# Mutating an antibody Fv against a DUF732 domain-containing protein

The target, a DUF732 domain-containing protein from Synechococcales: MRCLPFSILLSTSASFAQSSLLESVKRNPAEARILCAQFKSMNNNGQSALSPQAIKQLANQRNLSMNNSEILTTYVIGLHCPDVR

The starting Fv, with VH and VL each numbered sequentially: VH: DVQLQESGPSLVKPSQTLSLTCSVTGDSIRRGLWSWIRKFPGNRLEYMGYVFLNGDTDYNPSLKSRISITRDTSKNQYYLDLNSVTTEDTATYYCANDGLDYWGQGTLVTVSA VL: DIVLTQSPATLSVTPGNSVSLSCRASQSIFNYLHWYQQKSHESPRLLIKFASTLASGIPSRFSGSGSGTDFTLSINSVETEDFGMYFCQQNFDALFTFGGGTKLEIK

The two are predicted to dock like this:
């Protein structure tokens, strides 16, 4: 069975998820700034917020893939708290 | 020690594309937010936009139809393309890191026939 | 867009006197407000982070205060090297904006 509407599968998967995550950070700066406080607390305890361990911790806390956790961390830091390590 | 340096032409004709390169040393541009800012005659600063993780970008709405910011992580460089320039685009162009605490020296670009 | 309005546009001061520069935001930006100095023929120099935190290497005669919508940069005992432009900048939302600047000049 050959279907011409092949574009439906392509338009709903990867592009949608990444756009939604960035737009979520941009639309909810209060939540992003709460994450900044968490990352700064990690730094005050001598821990990186960008380490694989920190990315995994956030992934578990927010029910995210490792990739999306890294993307979220990077967006939040770059936009609001670039002094985080 | 992060260092940024702008390079490109200092004179561009109206209707052409202004193209600049920012070369970064001392940090990787793979992560973080890498910005372009310009200063007009009369000392007004305008944030132009940034390139981000996976090449994601966001632009000042006043420039959105004309601006493109791209990167080459293998060269640790990122780029500004501003299309269809006019004399109103004459400015000193700066690249800067996230946090805007490290800036390049700036490059004056004059748009003139 | 978050609009930052700086006043006065120009501030004339005799060296040795103290001054305050104002930045007002069009909405609350909490402490997500930063101050820059730009002297002639130089790149902008970060002075104050997050409303009140002195940036590395900045003299203690500079200080910042305020939160929400009203912010102040203070220079205690202005020195001749302090003349130039001063800008505020916000990163409260994703589109960063700068104030229009205050020119600090000799009286």
């Amino acid at each position: 069975m050959r279907c011409l509407p092949f574009s439906i599968l392509l338009s709903t998967s990867a592009s949608f998820a990444q756009s939604s995550l960035l737009e979520s950070v941009k639309r909810n700066p209060a939540e992003a700034r709460i994450l900044c406080a968490q990352f700064k607390s990690m730094n005050n305890n001598g821990q990186s917020a960008l380490s694989p361990q920190a990315i995994k911790q956030l992934a578990n806390q927010r029910n995210l893939s490792m990739n999306n956790s890294e993307i979220l961390t990077t967006y939040v830091i770059g936009l609001h708290c670039p002094d985080v390590r | 020690d992060v260092q940024l340096q702008e390079s490109g032409p200092s004179l561009v004709k109206p209707s052409q594309t202004l193209s600049l390169t920012c070369s970064v040393t001392g940090d990787s541009i793979r992560r973080g937010l890498w910005s372009w800012i310009r200063k007009f005659p009369g000392n007004r600063l305008e944030y132009m936009g940034y390139v981000f993780l996976n090449g994601d970008t966001d632009y000042n709405p006043s420039l959105k139809s004309r601006i493109s910011i791209t990167r080459d992580t293998s060269k640790n460089q990122y780029y500004l393309d501003l299309n269809s320039v006019t004399t109103e685009d004459t400015a000193t162009y700066y690249c800067a890191n996230d946090g805007l605490d490290y800036w390049g020296q700036g490059t004056l670009v004059t748009v003139s026939a | 867009d978050i609009v930052l309005t700086q006043s006065p546009a120009t501030l004339s001061v005799t060296p040795g006197n103290s001054v305050s520069l104002s930045c007002r935001a069009s909405q609350s930006i909490f402490n997500y407000l930063h101050w820059y100095q730009q002297k002639s023929h130089e790149s902008p120099r970060l002075l104050i982070k997050f409303a009140s935190t002195l940036a590395s290497g900045i003299p203690s005669r500079f200080s910042g205060s305020g939160s929400g919508t009203d912010f102040t940069l203070s220079i205690n005992s202005v020195e001749t090297e302090d003349f130039g432009m001063y800008f505020c900048q916000q990163n409260f939302d994703a589109l960063f904006t700068f104030g229009g600047g205050t020119k600090l000049e000799i009286k």

All structures and binding effects described here are computed predictions, not measurements.

## VH Leu53Arg + VL Ala94Ser

Compared with the starting Fv, our first template, VH Leu53Arg + VL Ala94Ser produces far looser predicted binding. In the template, VH Leu53 in CDR-H2 rests against target Ile71, while VL Ala94 in CDR-L3 grazes target Leu79. The variant cannot be placed reliably, but trading a hydrophobic contact for a charge is a plausible cost.

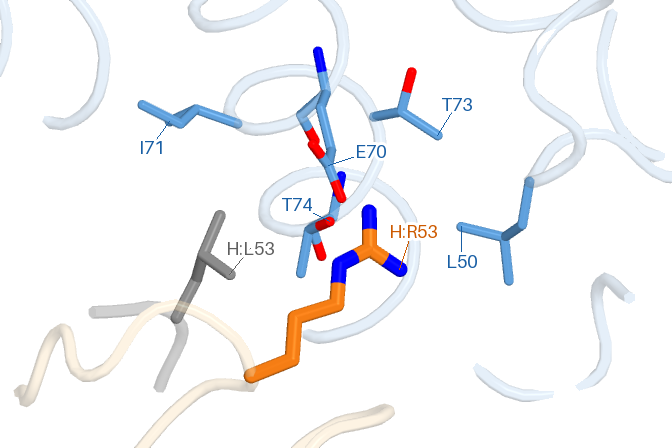
VH Leu53Arg overlaid on the template's pose, with the old side chain gray, the new one orange, and target residues including Glu70, Ile71 and Thr74 blue. Throughout, dashed lines are the polar contacts of just the one model drawn; the text counts only contacts that most of the models share.

## VH Asp56Ile + VL Ala94Ser

Modeling suggests that, with VH Asp56Ile + VL Ala94Ser, the binder gains affinity. VH Asp56 in CDR-H2 has no stable partner, whereas isoleucine finds a hydrophobic one in target Leu22. VL Ser94 meets target Lys26. Elsewhere, VH Arg30 pairs with target Glu70, VH Arg31 reaches target Thr74, and VH Tyr50 exchanges its contact with target Leu79 for a hydrogen bond to target Tyr75. Either mutation could be responsible, and both enter the template.

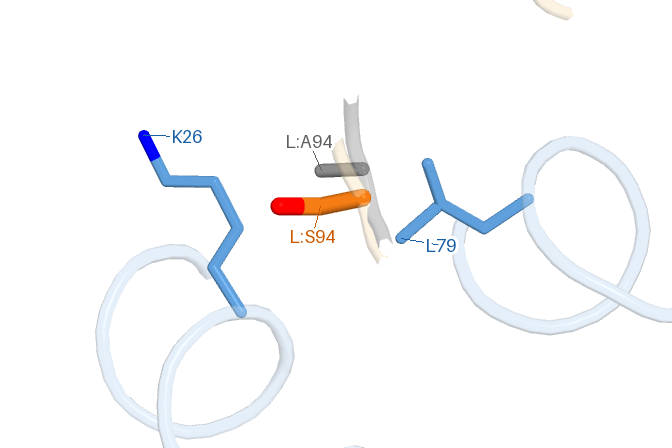
VL Ala94Ser with target Lys26 and Leu79.

## VH Leu53Arg + VL Phe30Tyr

The prediction for VH Leu53Arg + VL Phe30Tyr is greatly impaired binding. VL Phe30 in CDR-L1 has no consistent contact to lose, and the variant yields no trustworthy structure. Suspicion falls on replacing the leucine against target Ile71, a change now shared by two poor variants.

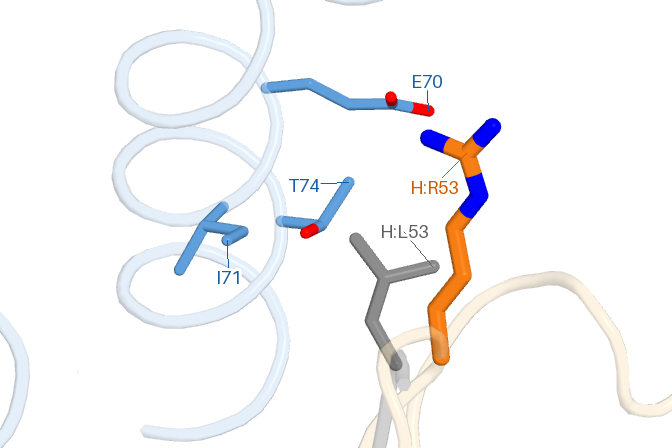
VH Leu53Arg overlaid on the template's pose, near target Glu70, Ile71 and Thr74.

## VH Leu53Arg + VH Asp98Gly + VL Phe30Tyr

As a variant of the template, VH Leu53Arg + VH Asp98Gly + VL Phe30Tyr is predicted to be a much weaker binder. VH Arg53 keeps target Ile71 and forms a salt bridge with target Glu70, VL Tyr30 meets target Arg33, and VH Gly98 in CDR-H3 only brushes the surface. However, the Fv shifts: VH Arg30 loses its salt bridge, VH Arg31 leaves target Thr74, and VL Phe92 loses its backbone hydrogen bond to target Arg33. A new salt bridge may thus cost more than it adds.

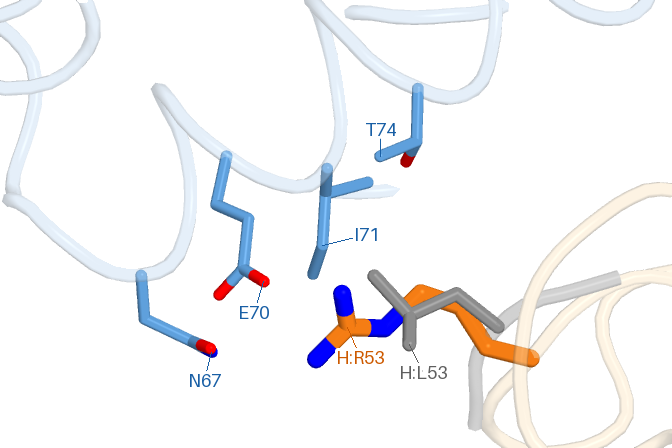
VH Leu53Arg with target Asn67, Glu70, Ile71 and Thr74.

## VH Arg31Pro + VH Ile56Lys + VH Gly99Thr

Relative to the template, VH Arg31Pro + VH Ile56Lys + VH Gly99Thr gives much looser computed binding. With no dependable pose, we reason from the old contacts. Proline cannot keep the CDR-H1 salt bridge to target Glu70, lysine brings charge beside target Leu22, and threonine may crowd target Pro82.

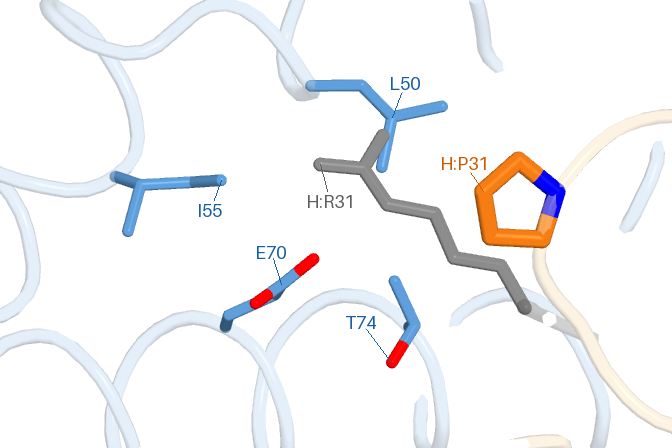
VH Arg31Pro superimposed on the template's pose, with target Glu70 and Thr74.

## VH Asp98Gly + VL Tyr32Phe + VL Phe92Tyr

Modeling indicates that VH Asp98Gly + VL Tyr32Phe + VL Phe92Tyr raises affinity for the target. VL Phe32 still lies against target Arg33 and His80, so those contacts need no hydroxyl. VL Tyr92 adds target Pro29 and retains a backbone hydrogen bond to target His80, though not the one to Arg33. VH Gly98 removes a charge near target Ile77, Gly78 and Pro82, which may suit that nonpolar patch.

VH Tyr50, VL Phe30 and VL Phe50 gain contacts with target Leu79, Arg33 and Cys81, respectively, while VH Arg30 releases target Glu70 and VH Arg31 releases target Thr74. All three mutations are carried forward.

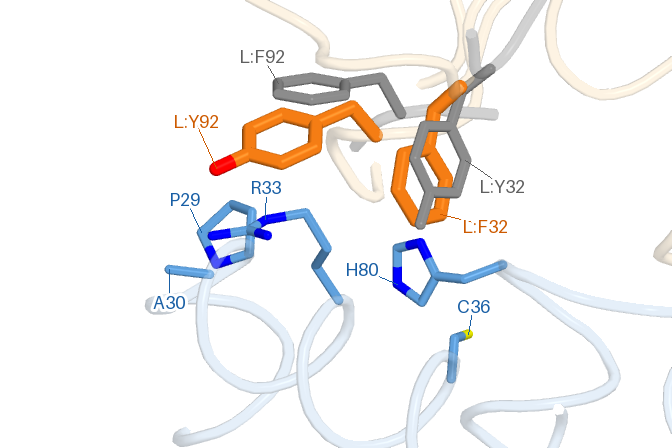
VL Phe92Tyr + VL Tyr32Phe with target Pro29, Arg33 and His80.

## VL Phe50Met

For VL Phe50Met, the computed result is severely impaired binding. The CDR-L2 ring sits on target Cys81, whereas methionine only skims target Lys40 and His80. VL Tyr92 also loses target Arg33. A flexible chain seems a poor substitute for a flat ring here, even though both are hydrophobic.

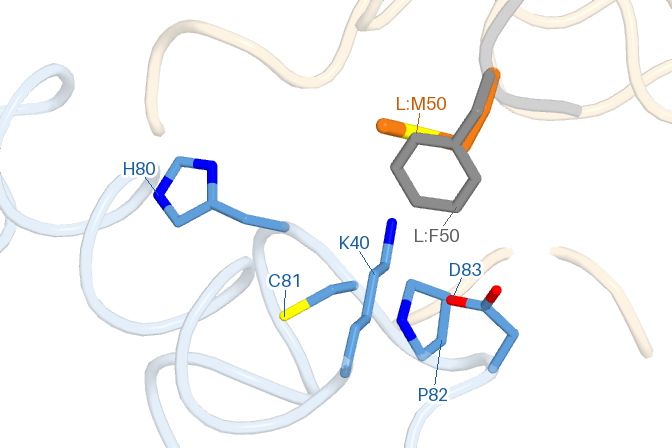
VL Phe50Met with target Lys40, His80 and Cys81.

## VH Asp58Glu

VH Asp58Glu is expected to be a far weaker binder than the template. At this CDR-H2 position, both acids lie against target Lys26 and form a salt bridge with it. The contacts do not explain why one extra methylene costs so much.

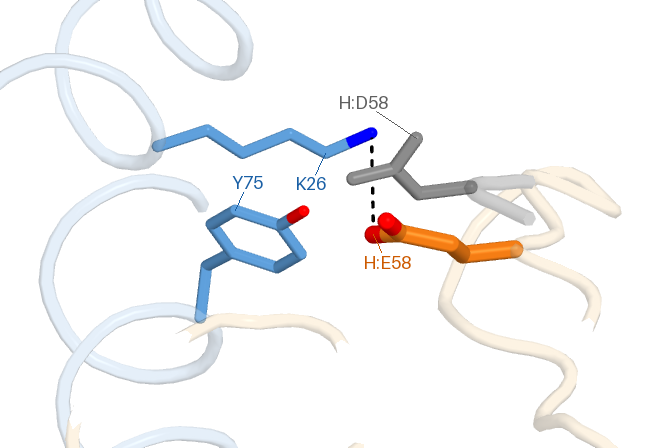
VH Asp58Glu with target Lys26 and Tyr75.

## VL Asn91Glu + VL Phe96Ile

Set against the template, VL Asn91Glu + VL Phe96Ile produces far looser modeled binding. In CDR-L3, VL Asn91 hydrogen-bonds to the backbone of target Leu79 and His80, and VL Phe96 covers that leucine. The new contacts are uncertain, but glutamate lacks the amide's hydrogen-bond donor and isoleucine offers less surface, so either could hurt.

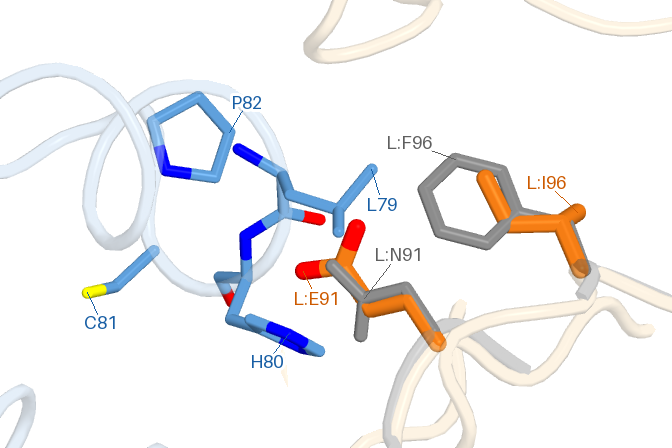
VL Asn91Glu + VL Phe96Ile overlaid on the template's pose, beside target Leu79 through Pro82.

## VL Phe50Ile + VL Asp93Gly

Modeling suggests that, upon VL Phe50Ile + VL Asp93Gly, the binder loses much of its affinity. No reliable complex emerges. VL Asp93 in CDR-L3 only grazes target Pro29 and His80, so losing the ring on target Cys81 is the likelier cause, although glycine might also loosen its loop.

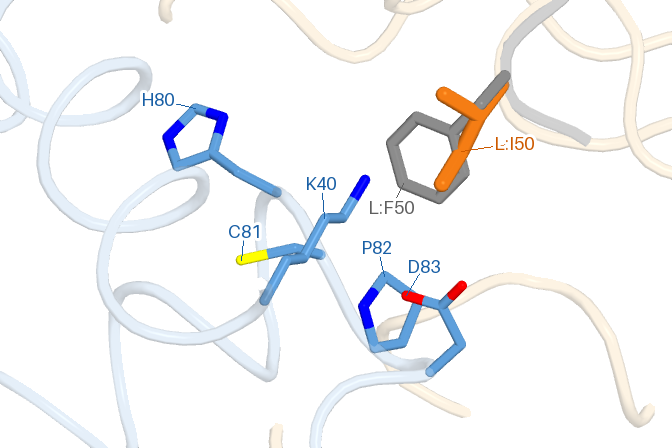
VL Phe50Ile superimposed on the template's pose, with target Lys40, His80 and Cys81.

## VH Asp58Trp + VH Gly98His + VL Asn91Gln

The prediction for VH Asp58Trp + VH Gly98His + VL Asn91Gln is sharply impaired binding. The mutations remove the charge facing target Lys26, add bulk near target Gly78, and lengthen the amide that reaches the backbone of target Leu79 and His80. The pose is unresolved, and their effects cannot be separated.

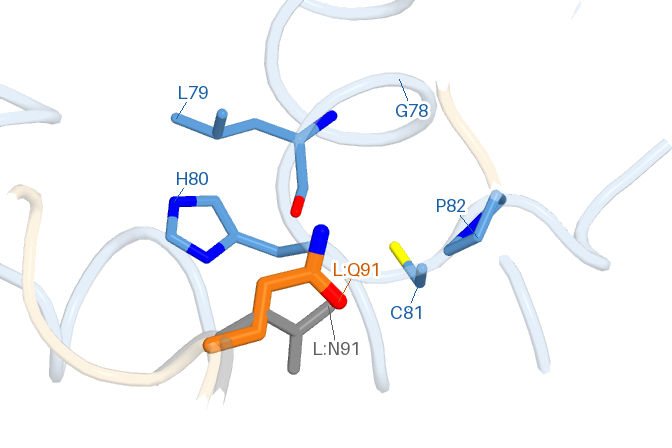
VL Asn91Gln overlaid on the template's pose, beside target Gly78 through Pro82.

## VH Gly99Asn + VL Tyr92Lys

The variant VH Gly99Asn + VL Tyr92Lys is computed to be a much weaker binder. Its placement is uncertain. Lysine replaces a ring lying on target Pro29 and Arg33 and could be repelled by the arginine, while asparagine may not fit where CDR-H3 passes target Gly78 and Pro82.

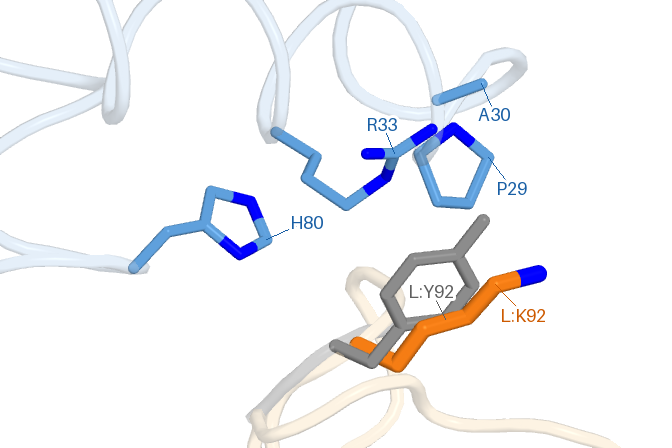
VL Tyr92Lys superimposed on the template's pose, with target Pro29, Arg33 and His80.

## VH Asp58Asn

Compared with the template, VH Asp58Asn produces far looser predicted binding. Asparagine is similar in size but cannot form the salt bridge to target Lys26, and no convincing pose is found. Together with the glutamate variant, this suggests that both charge and length matter.

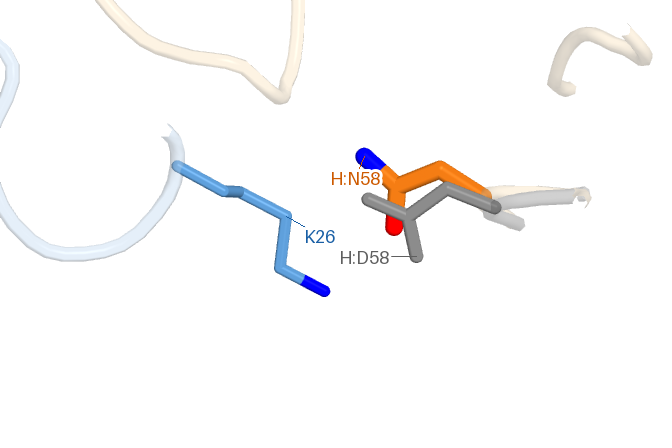
VH Asp58Asn overlaid on the template's pose, facing target Lys26.

## VH Asp58Tyr + VH Gly99Leu + VL Phe50Leu

Modeling points to a large loss of affinity with VH Asp58Tyr + VH Gly99Leu + VL Phe50Leu. The variant, which lacks a credible pose, gives up the acid at target Lys26 and the ring at target Cys81, and adds bulk near target Gly78. Any of these might suffice.

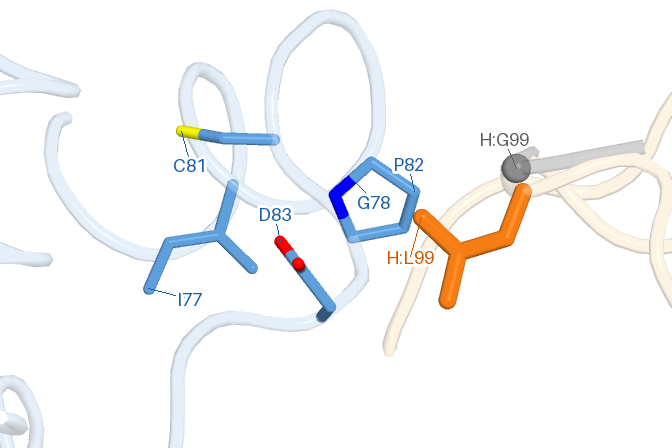
VH Gly99Leu superimposed on the template's pose, with target Gly78, Cys81 and Pro82.

## VL Tyr92Phe

For VL Tyr92Phe, the computed result is impaired binding, though less severely than in the preceding variants. Phenylalanine keeps target Pro29 but loses the contact with target Arg33 and the backbone hydrogen bond to target His80. This reversion isolates the hydroxyl, which may help position the residue in this template. Tyrosine stays.

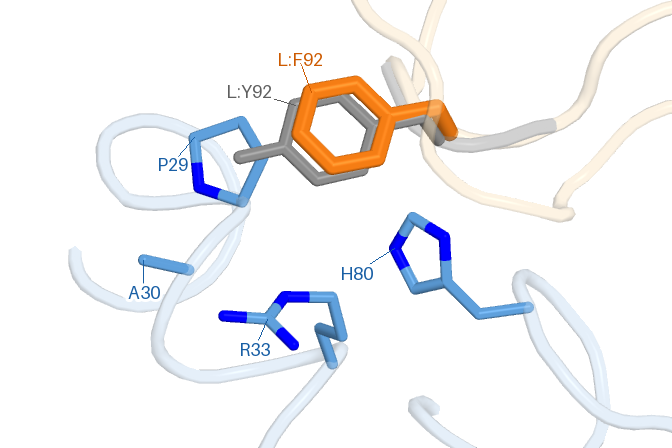
VL Tyr92Phe with target Pro29, Ala30, Arg33 and His80.

## VH Leu33Tyr

VH Leu33Tyr is predicted to be a far weaker binder than the template. The CDR-H1 leucine nestles against target Gly78 and Leu79. The variant has no reliable pose, but a larger, more polar ring probably fits poorly in that space.

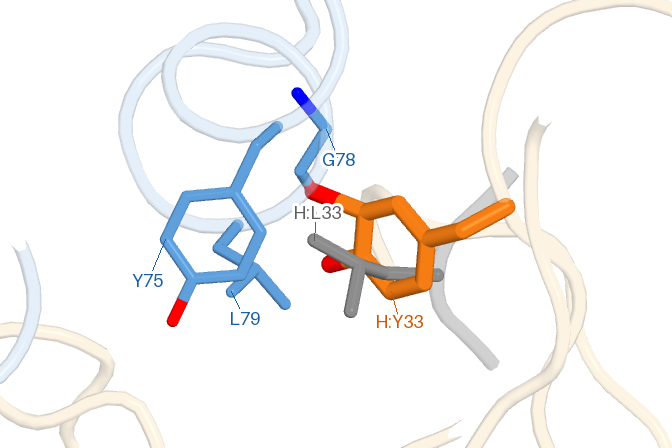
VH Leu33Tyr with target Tyr75, Gly78 and Leu79.

## VH Leu33Tyr + VH Gly98Phe + VL Phe32Ser

Relative to the template, VH Leu33Tyr + VH Gly98Phe + VL Phe32Ser gives much looser modeled binding. The structure is again uncertain. Two new rings may crowd target Gly78, while serine removes the aromatic surface that meets target Arg33 and His80.

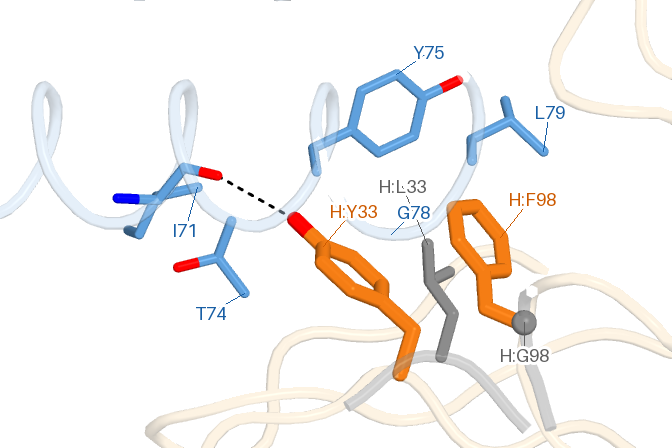
VH Leu33Tyr + VH Gly98Phe with target Thr74, Tyr75, Gly78 and Leu79.

## VL Asp93Thr

Modeling suggests that, with VL Asp93Thr, the binder gains affinity. Where aspartate only brushes target Pro29 and His80, threonine settles against the proline, plausibly because its methyl group suits that nonpolar ring. VH Gly99 also gains a hydrogen bond with target Gly78, backbone to backbone. The mutation is kept.

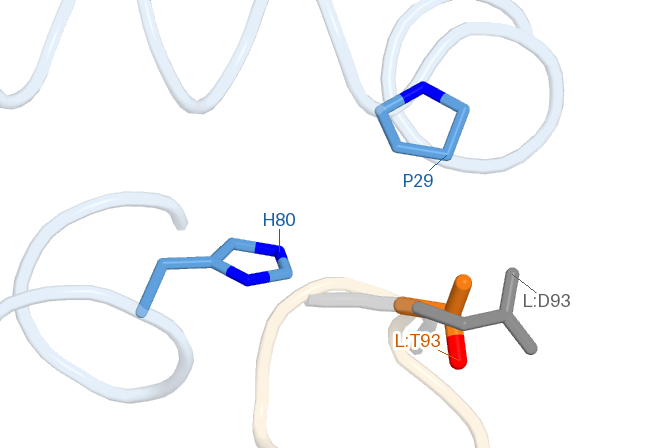
VL Asp93Thr with target Pro29 and His80.

## VH Asp56Ile + VH Asp98Gly + VL Tyr32Phe + VL Phe92Tyr + VL Asp93Thr + VL Ala94Ser

The best design carries these six mutations. Its interface is modeled with confidence, and its predicted binding is far better than that of the starting Fv.

Its sequence: VH: DVQLQESGPSLVKPSQTLSLTCSVTGDSIRRGLWSWIRKFPGNRLEYMGYVFLNGITDYNPSLKSRISITRDTSKNQYYLDLNSVTTEDTATYYCANGGLDYWGQGTLVTVSA VL: DIVLTQSPATLSVTPGNSVSLSCRASQSIFNFLHWYQQKSHESPRLLIKFASTLASGIPSRFSGSGSGTDFTLSINSVETEDFGMYFCQQNYTSLFTFGGGTKLEIK

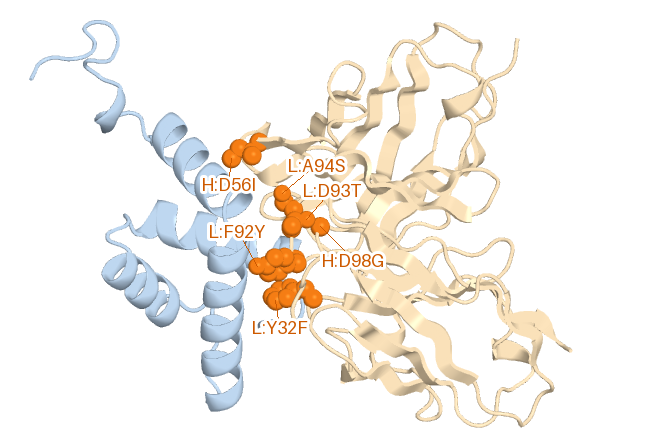
The whole final complex, with the target pale blue, the binder pale orange and the mutated side chains as orange spheres.

## What this target wants from a binder

The predictions favor a close fit around target Gly78 through Cys81. VH Leu33, VH Tyr50 and VL Phe96 supply nonpolar surface for target Leu79, the short amide of VL Asn91 bonds to the target backbone, and VL Phe50 offers a ring to target Cys81. Glycine appears to suit VH 98 and 99, although these positions change only alongside others.

Around target Pro29, Arg33 and His80, the favored side chains are aromatic at VL 30 and 32, tyrosine at VL 92 and threonine at VL 93. Hydrophobic VH Phe52, Leu53 and Ile56 together cover target Leu22, Ile71, Thr74 and Tyr75, while VH Asn54 and Tyr50 hydrogen-bond to target Gln18 and Tyr75, respectively. Charge is favored where it has a partner: VH Arg31 with target Glu70, and specifically aspartate at VH 58 with target Lys26. Each predicted improvement includes replacing an aspartate that has no such partner.

The predictions argue against arginine at VH 53, tyrosine at VH 33, aliphatic side chains at VL 50, added bulk near target Gly78, and even conservative replacements of VH Asp58.